The starting design is an antibody Fv modelled against an anti-anti-sigma factor from Nocardioides, lying across several target strands and their adjoining loops. All structures and outcomes here are computed predictions, untested by experiment.

Target: MDEKPYAAAYDADQQVLFVAGSVDELAGPVFREDLAKHTGQHTASLVVDLSDVEFFPSLAVGVLAVAMRQCREAGAEIEVRAREGGIVARVLTICALPYTELPAT

Starting design: VH: QVQLVQSGAEVKKPGASVKVSCKASGYTFTDYDINWMRQAPGQGLEWMGWIDPEDGETTYADKFQGRVTFTLDTSISTAYMELSRLRSDDTAVYYCARMLEFNEKRLLTKWGQGTLVTVSS VL: DVVMTQSPLSLPVTLGQPASISCRSSQSLVSSGRYTLLHWYLQKPGQSPQLLIYLVSFRAWGVPDRFSGSGSGTDFTLKISRVEAEDVGVYYCMQALQTPYTFGQGTKLEIK

Structure prediction before any mutation:
Amino acid sequence: MDEKPYAAAYDADQQVLFVAGSVDELAGPVFREDLAKHTGQHTASLVVDLSDVEFFPSLAVGVLAVAMRQCREAGAEIEVRAREGGIVARVLTICALPYTELPAT
Amino acid sequence: QVQLVQSGAEVKKPGASVKVSCKASGYTFTDYDINWMRQAPGQGLEWMGWIDPEDGETTYADKFQGRVTFTLDTSISTAYMELSRLRSDDTAVYYCARMLEFNEKRLLTKWGQGTLVTVSS
Amino acid sequence: DVVMTQSPLSLPVTLGQPASISCRSSQSLVSSGRYTLLHWYLQKPGQSPQLLIYLVSFRAWGVPDRFSGSGSGTDFTLKISRVEAEDVGVYYCMQALQTPYTFGQGTKLEIK
Repeated sequence: MDEKPYAAAYDADQQVLFVAGSVDELAGPVFREDLAKHTGQHTASLVVDLSDVEFFPSLAVGVLAVAMRQCREAGAEIEVRAREGGIVARVLTICALPYTELPAT
Repeated sequence: QVQLVQSGAEVKKPGASVKVSCKASGYTFTDYDINWMRQAPGQGLEWMGWIDPEDGETTYADKFQGRVTFTLDTSISTAYMELSRLRSDDTAVYYCARMLEFNEKRLLTKWGQGTLVTVSS
Repeated sequence: DVVMTQSPLSLPVTLGQPASISCRSSQSLVSSGRYTLLHWYLQKPGQSPQLLIYLVSFRAWGVPDRFSGSGSGTDFTLKISRVEAEDVGVYYCMQALQTPYTFGQGTKLEIK
């Protein structure tokens, strides 16, 4: 089955980046750019909601981990949200990255 | 800073019309639907409908169908609500609010300050 | 139309004590994308409503962690672990599953 394409939407009032679809090789650079843009080049805090992500490979984990570290070094924070029991939550747990678990519907 | 700034209070007679403006700033106007609600004095909130600034599509609650019109001026990031054939029970504070819609998530994220419309003879 | 029913409609609370507000919908608020489209708003005296909790349990930006939301399907609860003076106002639940979008009647929280 073909993967659904990467999509993201940023809400400036709630400072949340909603991400959906697949963060594959083509989307990786776009995901990195979205994280950098909406954190003000890693100087401002951001919530990253991955609850609609269907594919989150090691490349995507790496992009996220780097952004999280860069924000922390600048005194900011990325809060990652992932769906309880979902593919992203399992991947983040295996990779020992912190996230806030969202209840299953 | 995201802001929705509405026009000032209005006093109208029964049978007249009122047009309330809602000027948006601090975000890309076409990215968010504008919803309209009202709140009669001492009462709860009532949804009136929405307009999509990208294509002008509207949905009106059945109660207001035929009396309310939503319009836009995208060049000044402003939405308008016009309510016609006013009655005394249309006295309320009218609010605009922007709605985020992404992947079936729908969320009113910011509200205007409200516009009091008083209808009296 | 989806009917939203809140209880209680009036909630006097002693400062520092917990508060709980119930919201019930006439039908499930779960979308086909598996989101529960239930939100909570607070309208402080003399102000417009402000987003408090979205999608059942997510705190809006700047909302303190003494606020929490829970529930599923048709039954939802907003809790305040320790009520503070700034929490006074009217709390509304709202469904955004289908038009017309509808609000509960409101719960007026006041300090006794």

Binder residues carry HC (heavy chain) or LC (light chain), and residues without a prefix belong to the target. Numbering is sequential along each chain.

The third heavy-chain loop, CDR-H3, lays HC Phe102 over the strand residues Ala7 to Ala9 and Phe18 to Ala20. Nearby, HC Lys105 forms a salt bridge with Asp52. The light chain reaches Arg81 and Arg83, and rests LC Trp61 against Gln14 and Gln15.

## Mutant 1: HC Arg98 to His

With HC Arg98 to His in place, predicted binding rises. This CDR-H3 position gives up a salt bridge with Asp11, and the histidine only grazes Asp13. However, HC Tyr32 now lies against Asp11 and hydrogen bonds to the Ala12 backbone, so the shorter side chain may help by letting a neighbour settle. The substitution is carried forward.

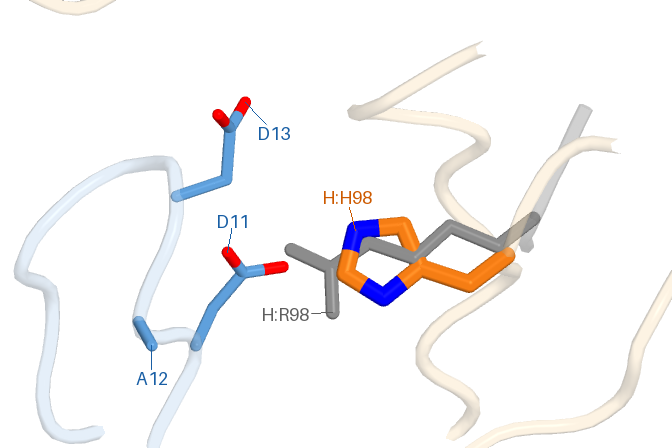
HC Arg98 to His, with the old side chain gray, the new one orange, and target Asp11, Ala12 and Asp13 blue. In every panel, a dashed line is a polar contact in that particular model; a bond that most other predictions lack is treated as absent in the text.

## Mutant 2: HC Asn103 to Phe

Given HC Asn103 to Phe, modelled binding drops. The CDR-H3 asparagine hydrogen bonds to Lys4 and Asp52, whereas the ring simply rests on Lys4 and Ala20. The new packing apparently fails to repay the lost polar contacts, even though HC Lys105 gains bonds to Asp49 and Ser51. The mutant is set aside.

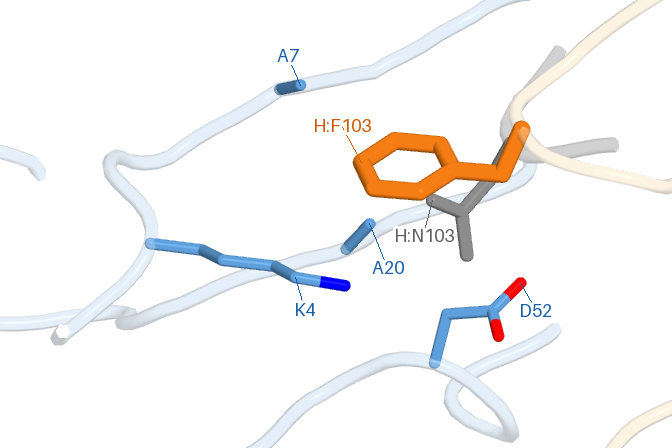
HC Asn103 to Phe, beside target Lys4, Ala7, Ala20 and Asp52.

## Mutant 3: HC Asn103 to Phe, LC Gly33 to Arg

The mutant combining HC Asn103 to Phe with LC Gly33 to Arg is predicted to be a stronger binder than the best design so far. The ring meets Ala20 and Asp52. In CDR-L1, where glycine has no lasting contact, arginine forms a salt bridge with Asp52 and a backbone hydrogen bond with Arg83, despite approaching that residue's positive charge. Since the phenylalanine alone is unfavorable, the arginine appears to supply the gain in this pairing. Both are kept.

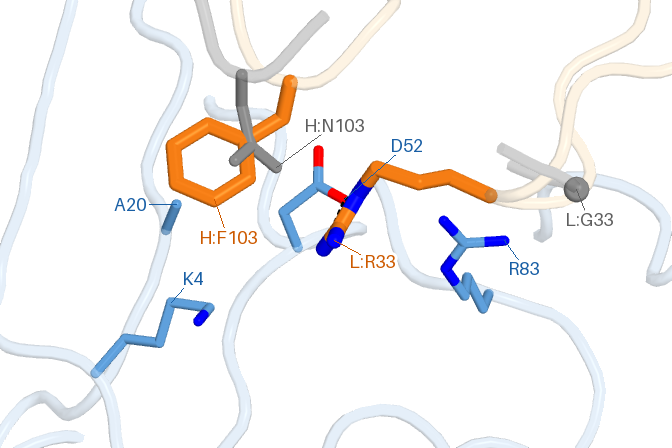
HC Asn103 to Phe and LC Gly33 to Arg, with target Lys4, Ala20, Asp52 and Arg83.

## Mutant 4: LC Tyr54 to Ala, LC Phe58 to Gln

Carrying LC Tyr54 to Ala and LC Phe58 to Gln, the antibody is expected to bind less readily. Alanine removes a framework hydrogen bond to Arg81. In CDR-L2, glutamine retains the ring's contact with Leu102 but not with Arg81. Releasing Arg81 may explain the decline, though this mutant cannot apportion it. Neither substitution is kept.

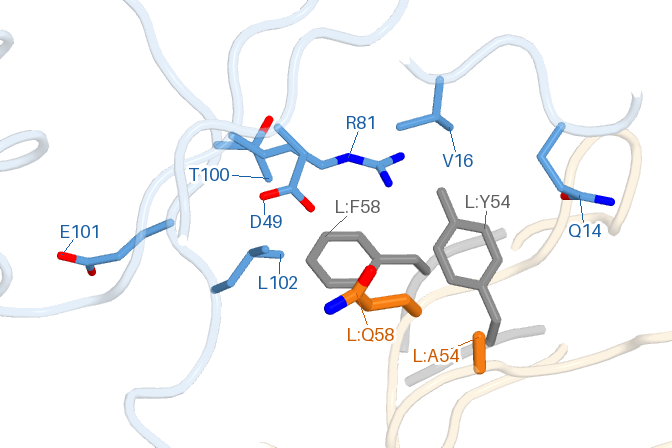
LC Tyr54 to Ala and LC Phe58 to Gln, near target Val16, Arg81 and Leu102.

## Mutant 5: LC Tyr54 to His

On changing LC Tyr54 to His, computed binding deteriorates versus the best design so far. Histidine is aromatic and polar, but it hardly reaches Arg81, and the hydrogen bond disappears. The longer reach of the tyrosine hydroxyl probably matters, and tyrosine stays.

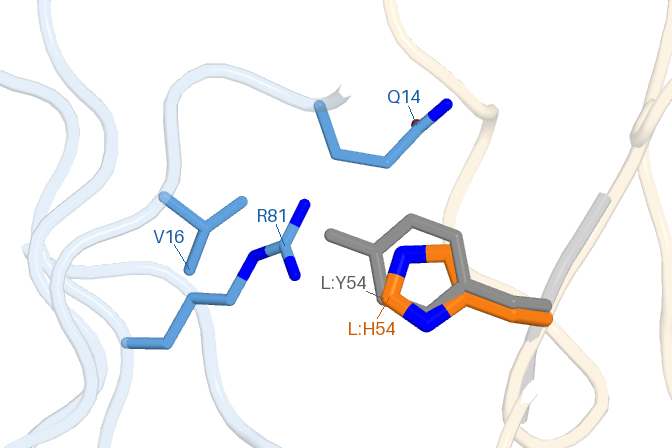
LC Tyr54 to His, with target Gln14, Val16 and Arg81.

## Mutant 6: LC Phe58 to Val

LC Phe58 to Val is predicted to make the binder more potent. Valine only brushes Arg81 and Leu102, which the ring packs against, so local contacts do not explain the gain. Elsewhere, LC Trp61 picks up Val47 and LC Arg34 settles on Thr105, suggesting that a smaller residue lets the light chain seat differently. Valine is carried forward.

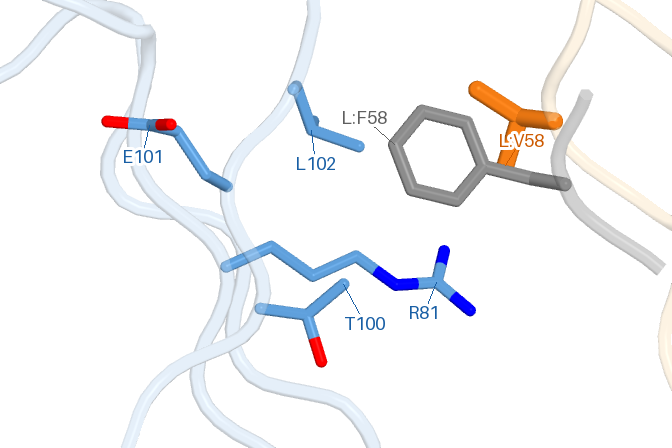
LC Phe58 to Val, beside target Arg81, Thr100, Glu101 and Leu102.

## Mutant 7: HC Phe102 to Met

With HC Phe102 to Met in place, predicted binding falls sharply. Of the patch spanning Ala7 to Ala9 and Phe18 to Ala20, methionine holds only Ala9. The small alanines probably leave a shallow surface that a flat ring covers better than a flexible chain does. Phenylalanine stays.

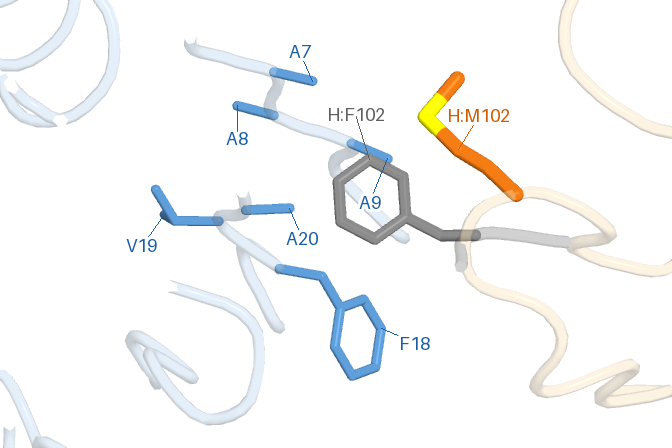
HC Phe102 to Met, over target Ala7 to Ala9 and Phe18 to Ala20.

## Mutant 8: LC Arg33 to Ser

Given LC Arg33 to Ser, modelled binding drops. Serine removes a positive charge from the vicinity of Lys4, but forfeits the Asp52 salt bridge and the backbone hydrogen bond with Arg83. Those attractions seem to outweigh any repulsion, and arginine is retained.

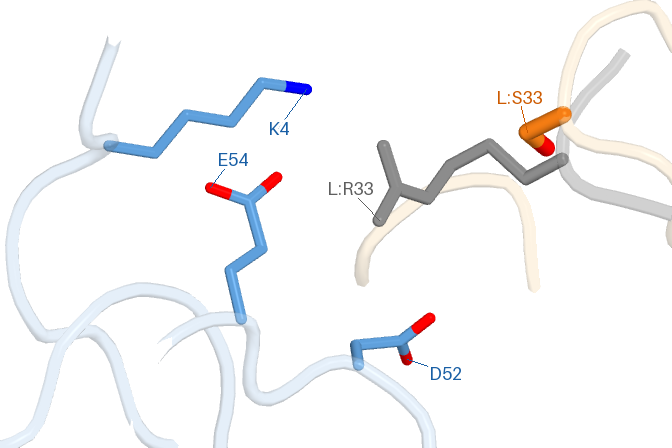
LC Arg33 to Ser, with target Lys4, Asp52 and Glu54.

## Mutant 9: HC Phe102 to Ile

The HC Phe102 to Ile mutant is predicted to be a far weaker binder than the best design so far. Isoleucine touches Ala9 and Phe18 but misses the rest of the ring's footprint. Hydrophobicity alone appears insufficient when the side chain is short and branched. The mutant is dropped.

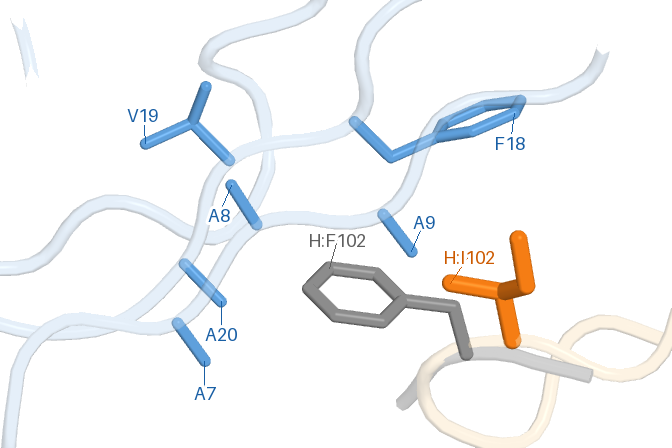
HC Phe102 to Ile, over target Ala7 to Ala9 and Phe18 to Ala20.

## Mutant 10: LC Thr36 to Arg

Carrying LC Thr36 to Arg, the antibody is expected to bind about as before. The CDR-L1 threonine only skims Thr105, while arginine lies against it and hydrogen bonds to its backbone. Thr105 ends the target chain, so the cost of ordering flexible partners may cancel the benefit. The substitution is not adopted.

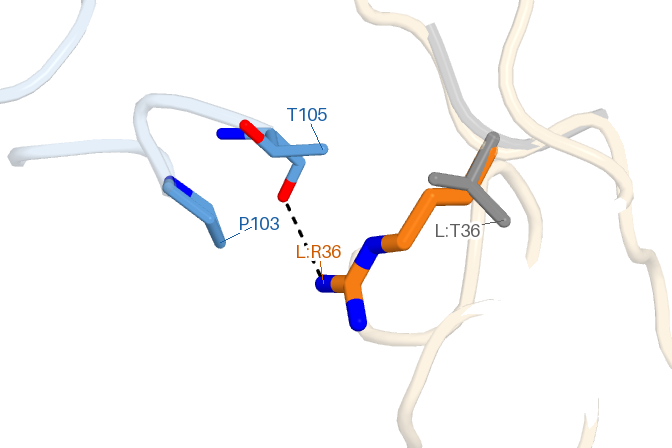
LC Thr36 to Arg, near target Pro103 and Thr105.

## Mutant 11: HC Lys105 to Tyr

On changing HC Lys105 to Tyr, computed binding deteriorates greatly. Lysine suits this site by offering a hydrocarbon stem to Phe18 and a positive tip to Asp52. Tyrosine cannot make that salt bridge, but the mutant has no reliably predicted binding geometry, so its contacts remain unknown. Lysine stays.

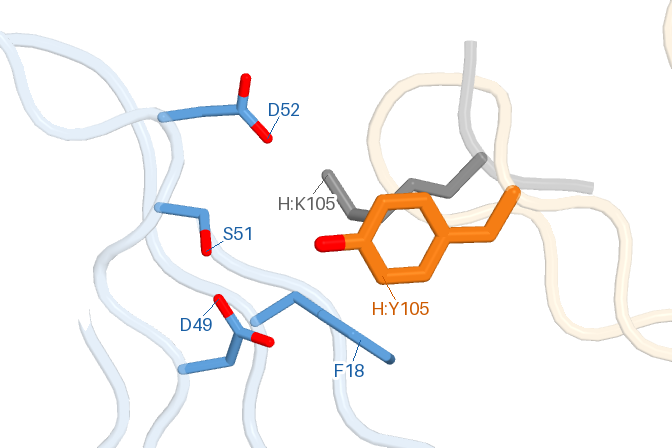
HC Lys105 to Tyr, overlaid on the earlier design's pose, with target Phe18, Asp49, Ser51 and Asp52.

## Mutant 12: HC Lys105 to Val, LC Val58 to Tyr

Together, HC Lys105 to Val and LC Val58 to Tyr are predicted to make the binder far less potent. Again the complex cannot be placed with confidence. Valine lacks the charge that pairs with Asp52, while tyrosine returns bulk near Arg81 and Leu102. Either could contribute, and neither is kept.

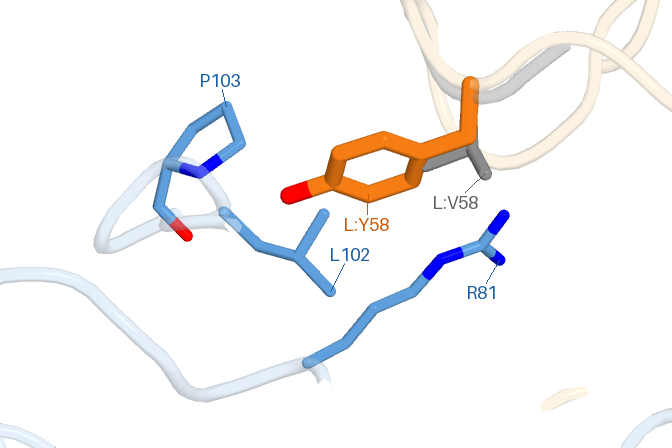
LC Val58 to Tyr, overlaid on the earlier design's pose, with target Arg81, Leu102 and Pro103.

## Mutant 13: HC Thr109 to His, LC Ser57 to Trp

With HC Thr109 to His and LC Ser57 to Trp in place, predicted binding falls steeply. In CDR-H3, histidine preserves the hydrogen bond to Asp11 but trades contact with Gln14 for Asp13. In CDR-L2, tryptophan covers Pro103 and Thr105, where serine merely grazes Pro103. Meanwhile HC Lys110, LC Leu51 and LC Trp61 lose packing, so the added bulk may displace existing contacts. The effects are not separated, and both substitutions are dropped.

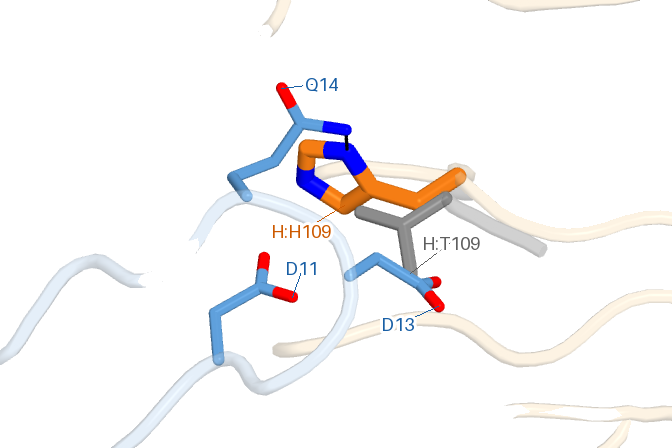
HC Thr109 to His, beside target Asp11, Asp13 and Gln14.

## Mutant 14: HC Tyr32 to Phe

Given HC Tyr32 to Phe, modelled binding stays roughly level. Without its hydroxyl, this CDR-H1 residue loses hydrogen bonds to the backbone of Tyr10 and Asp11 and scarcely meets either. Those bonds may be worth little more than the bonds to water that they replace. Tyrosine remains.

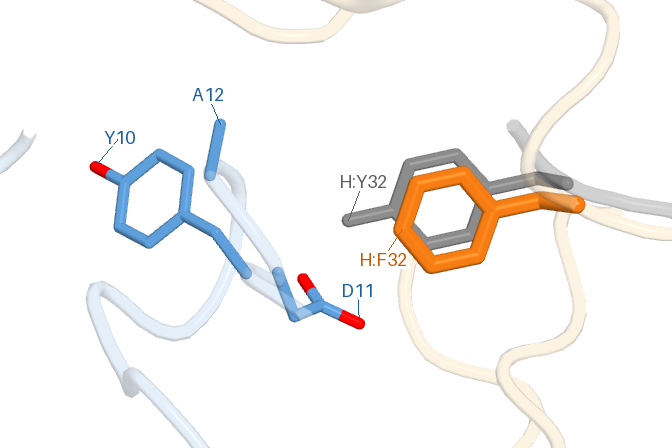
HC Tyr32 to Phe, with target Tyr10, Asp11 and Ala12.

## Mutant 15: LC Arg34 to Thr, LC Trp61 to Val

The mutant with LC Arg34 to Thr and LC Trp61 to Val is predicted to be a much weaker binder. In CDR-L1, threonine removes a like charge near Arg83 but lets go of Thr105. In CDR-L2, valine keeps the contacts with Gln14 but loses Gln15 and Val47. LC Arg33 also loses its bonds to Asp52 and Arg83. The damage may arise in either loop, and the pair is set aside.

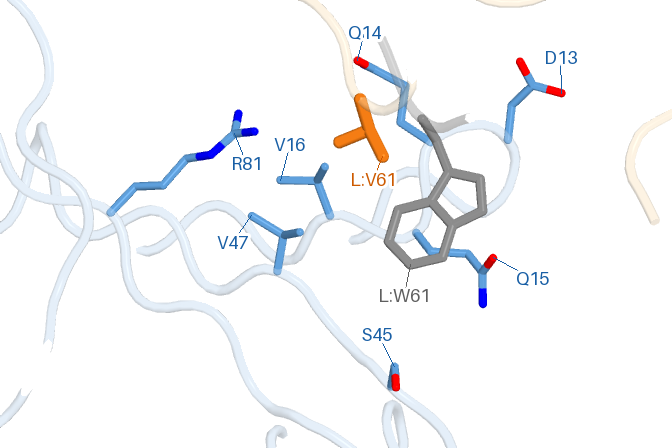
LC Trp61 to Val, near target Gln14, Gln15 and Val47.

## Mutant 16: HC Phe102 to Leu, HC Thr109 to Asn

Carrying HC Phe102 to Leu and HC Thr109 to Asn, the antibody is expected to bind far less readily. Leucine, like isoleucine, reaches only Ala9 and Phe18. Asparagine still hydrogen bonds to Asp11, but its packing shifts from Asp11 and Gln14 to Asp13. Loss of the ring would fit the earlier mutants, although asparagine may share the cost. Neither is kept.

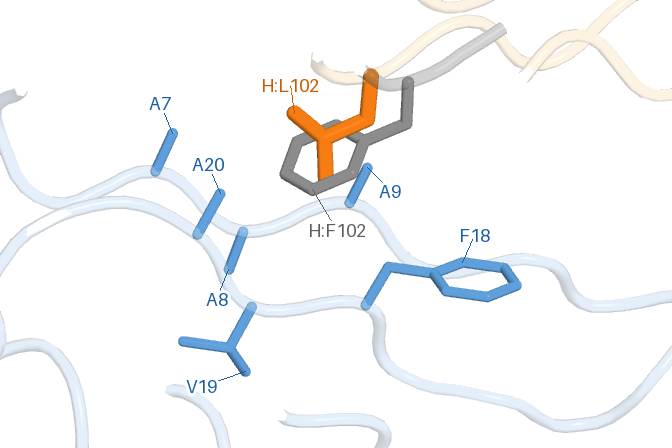
HC Phe102 to Leu, over target Ala7 to Ala9 and Phe18 to Ala20.

## What the target asks of a binder

The best design overall is mutant 6, predicted to bind far better than the start. It carries HC Arg98 to His, HC Asn103 to Phe, LC Gly33 to Arg and LC Phe58 to Val.

Final design: VH: QVQLVQSGAEVKKPGASVKVSCKASGYTFTDYDINWMRQAPGQGLEWMGWIDPEDGETTYADKFQGRVTFTLDTSISTAYMELSRLRSDDTAVYYCAHMLEFFEKRLLTKWGQGTLVTVSS VL: DVVMTQSPLSLPVTLGQPASISCRSSQSLVSSRRYTLLHWYLQKPGQSPQLLIYLVSVRAWGVPDRFSGSGSGTDFTLKISRVEAEDVGVYYCMQALQTPYTFGQGTKLEIK

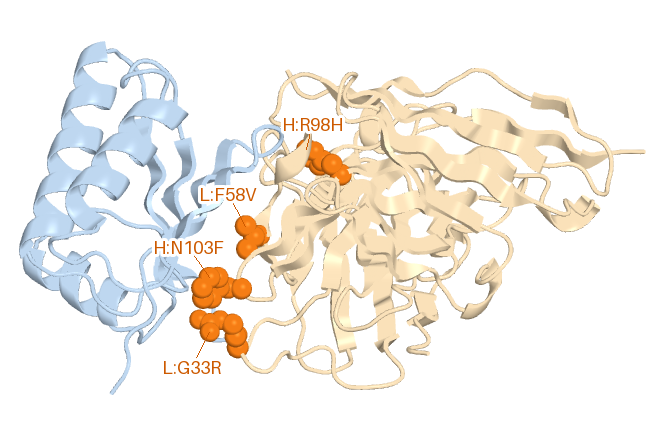
The final complex, with the target pale blue, the binder pale orange and side chains that differ from the start as orange spheres.

The predictions favor a flat aromatic ring at HC position 102, spread across the alanine-rich strands. Beside it, they favor long, positive side chains directed at Asp52: HC Lys105, which also lies on Phe18, and LC Arg33. HC Phe103 is supported only in company with that arginine. LC Tyr54 supplies the reach to hydrogen bond with Arg81. LC Trp61 and HC Thr109 also appear worth preserving around Gln14, though the evidence comes only from paired substitutions.

More contact is not always favored. Histidine is preferred to arginine at HC position 98 and valine to phenylalanine at LC position 58, while the HC Tyr32 hydroxyl and an added bond from LC position 36 to the target's end make little difference. The changes to avoid, by these predictions, are aliphatic replacements for HC Phe102, loss of positive charge near Asp52, and shortening of LC Tyr54.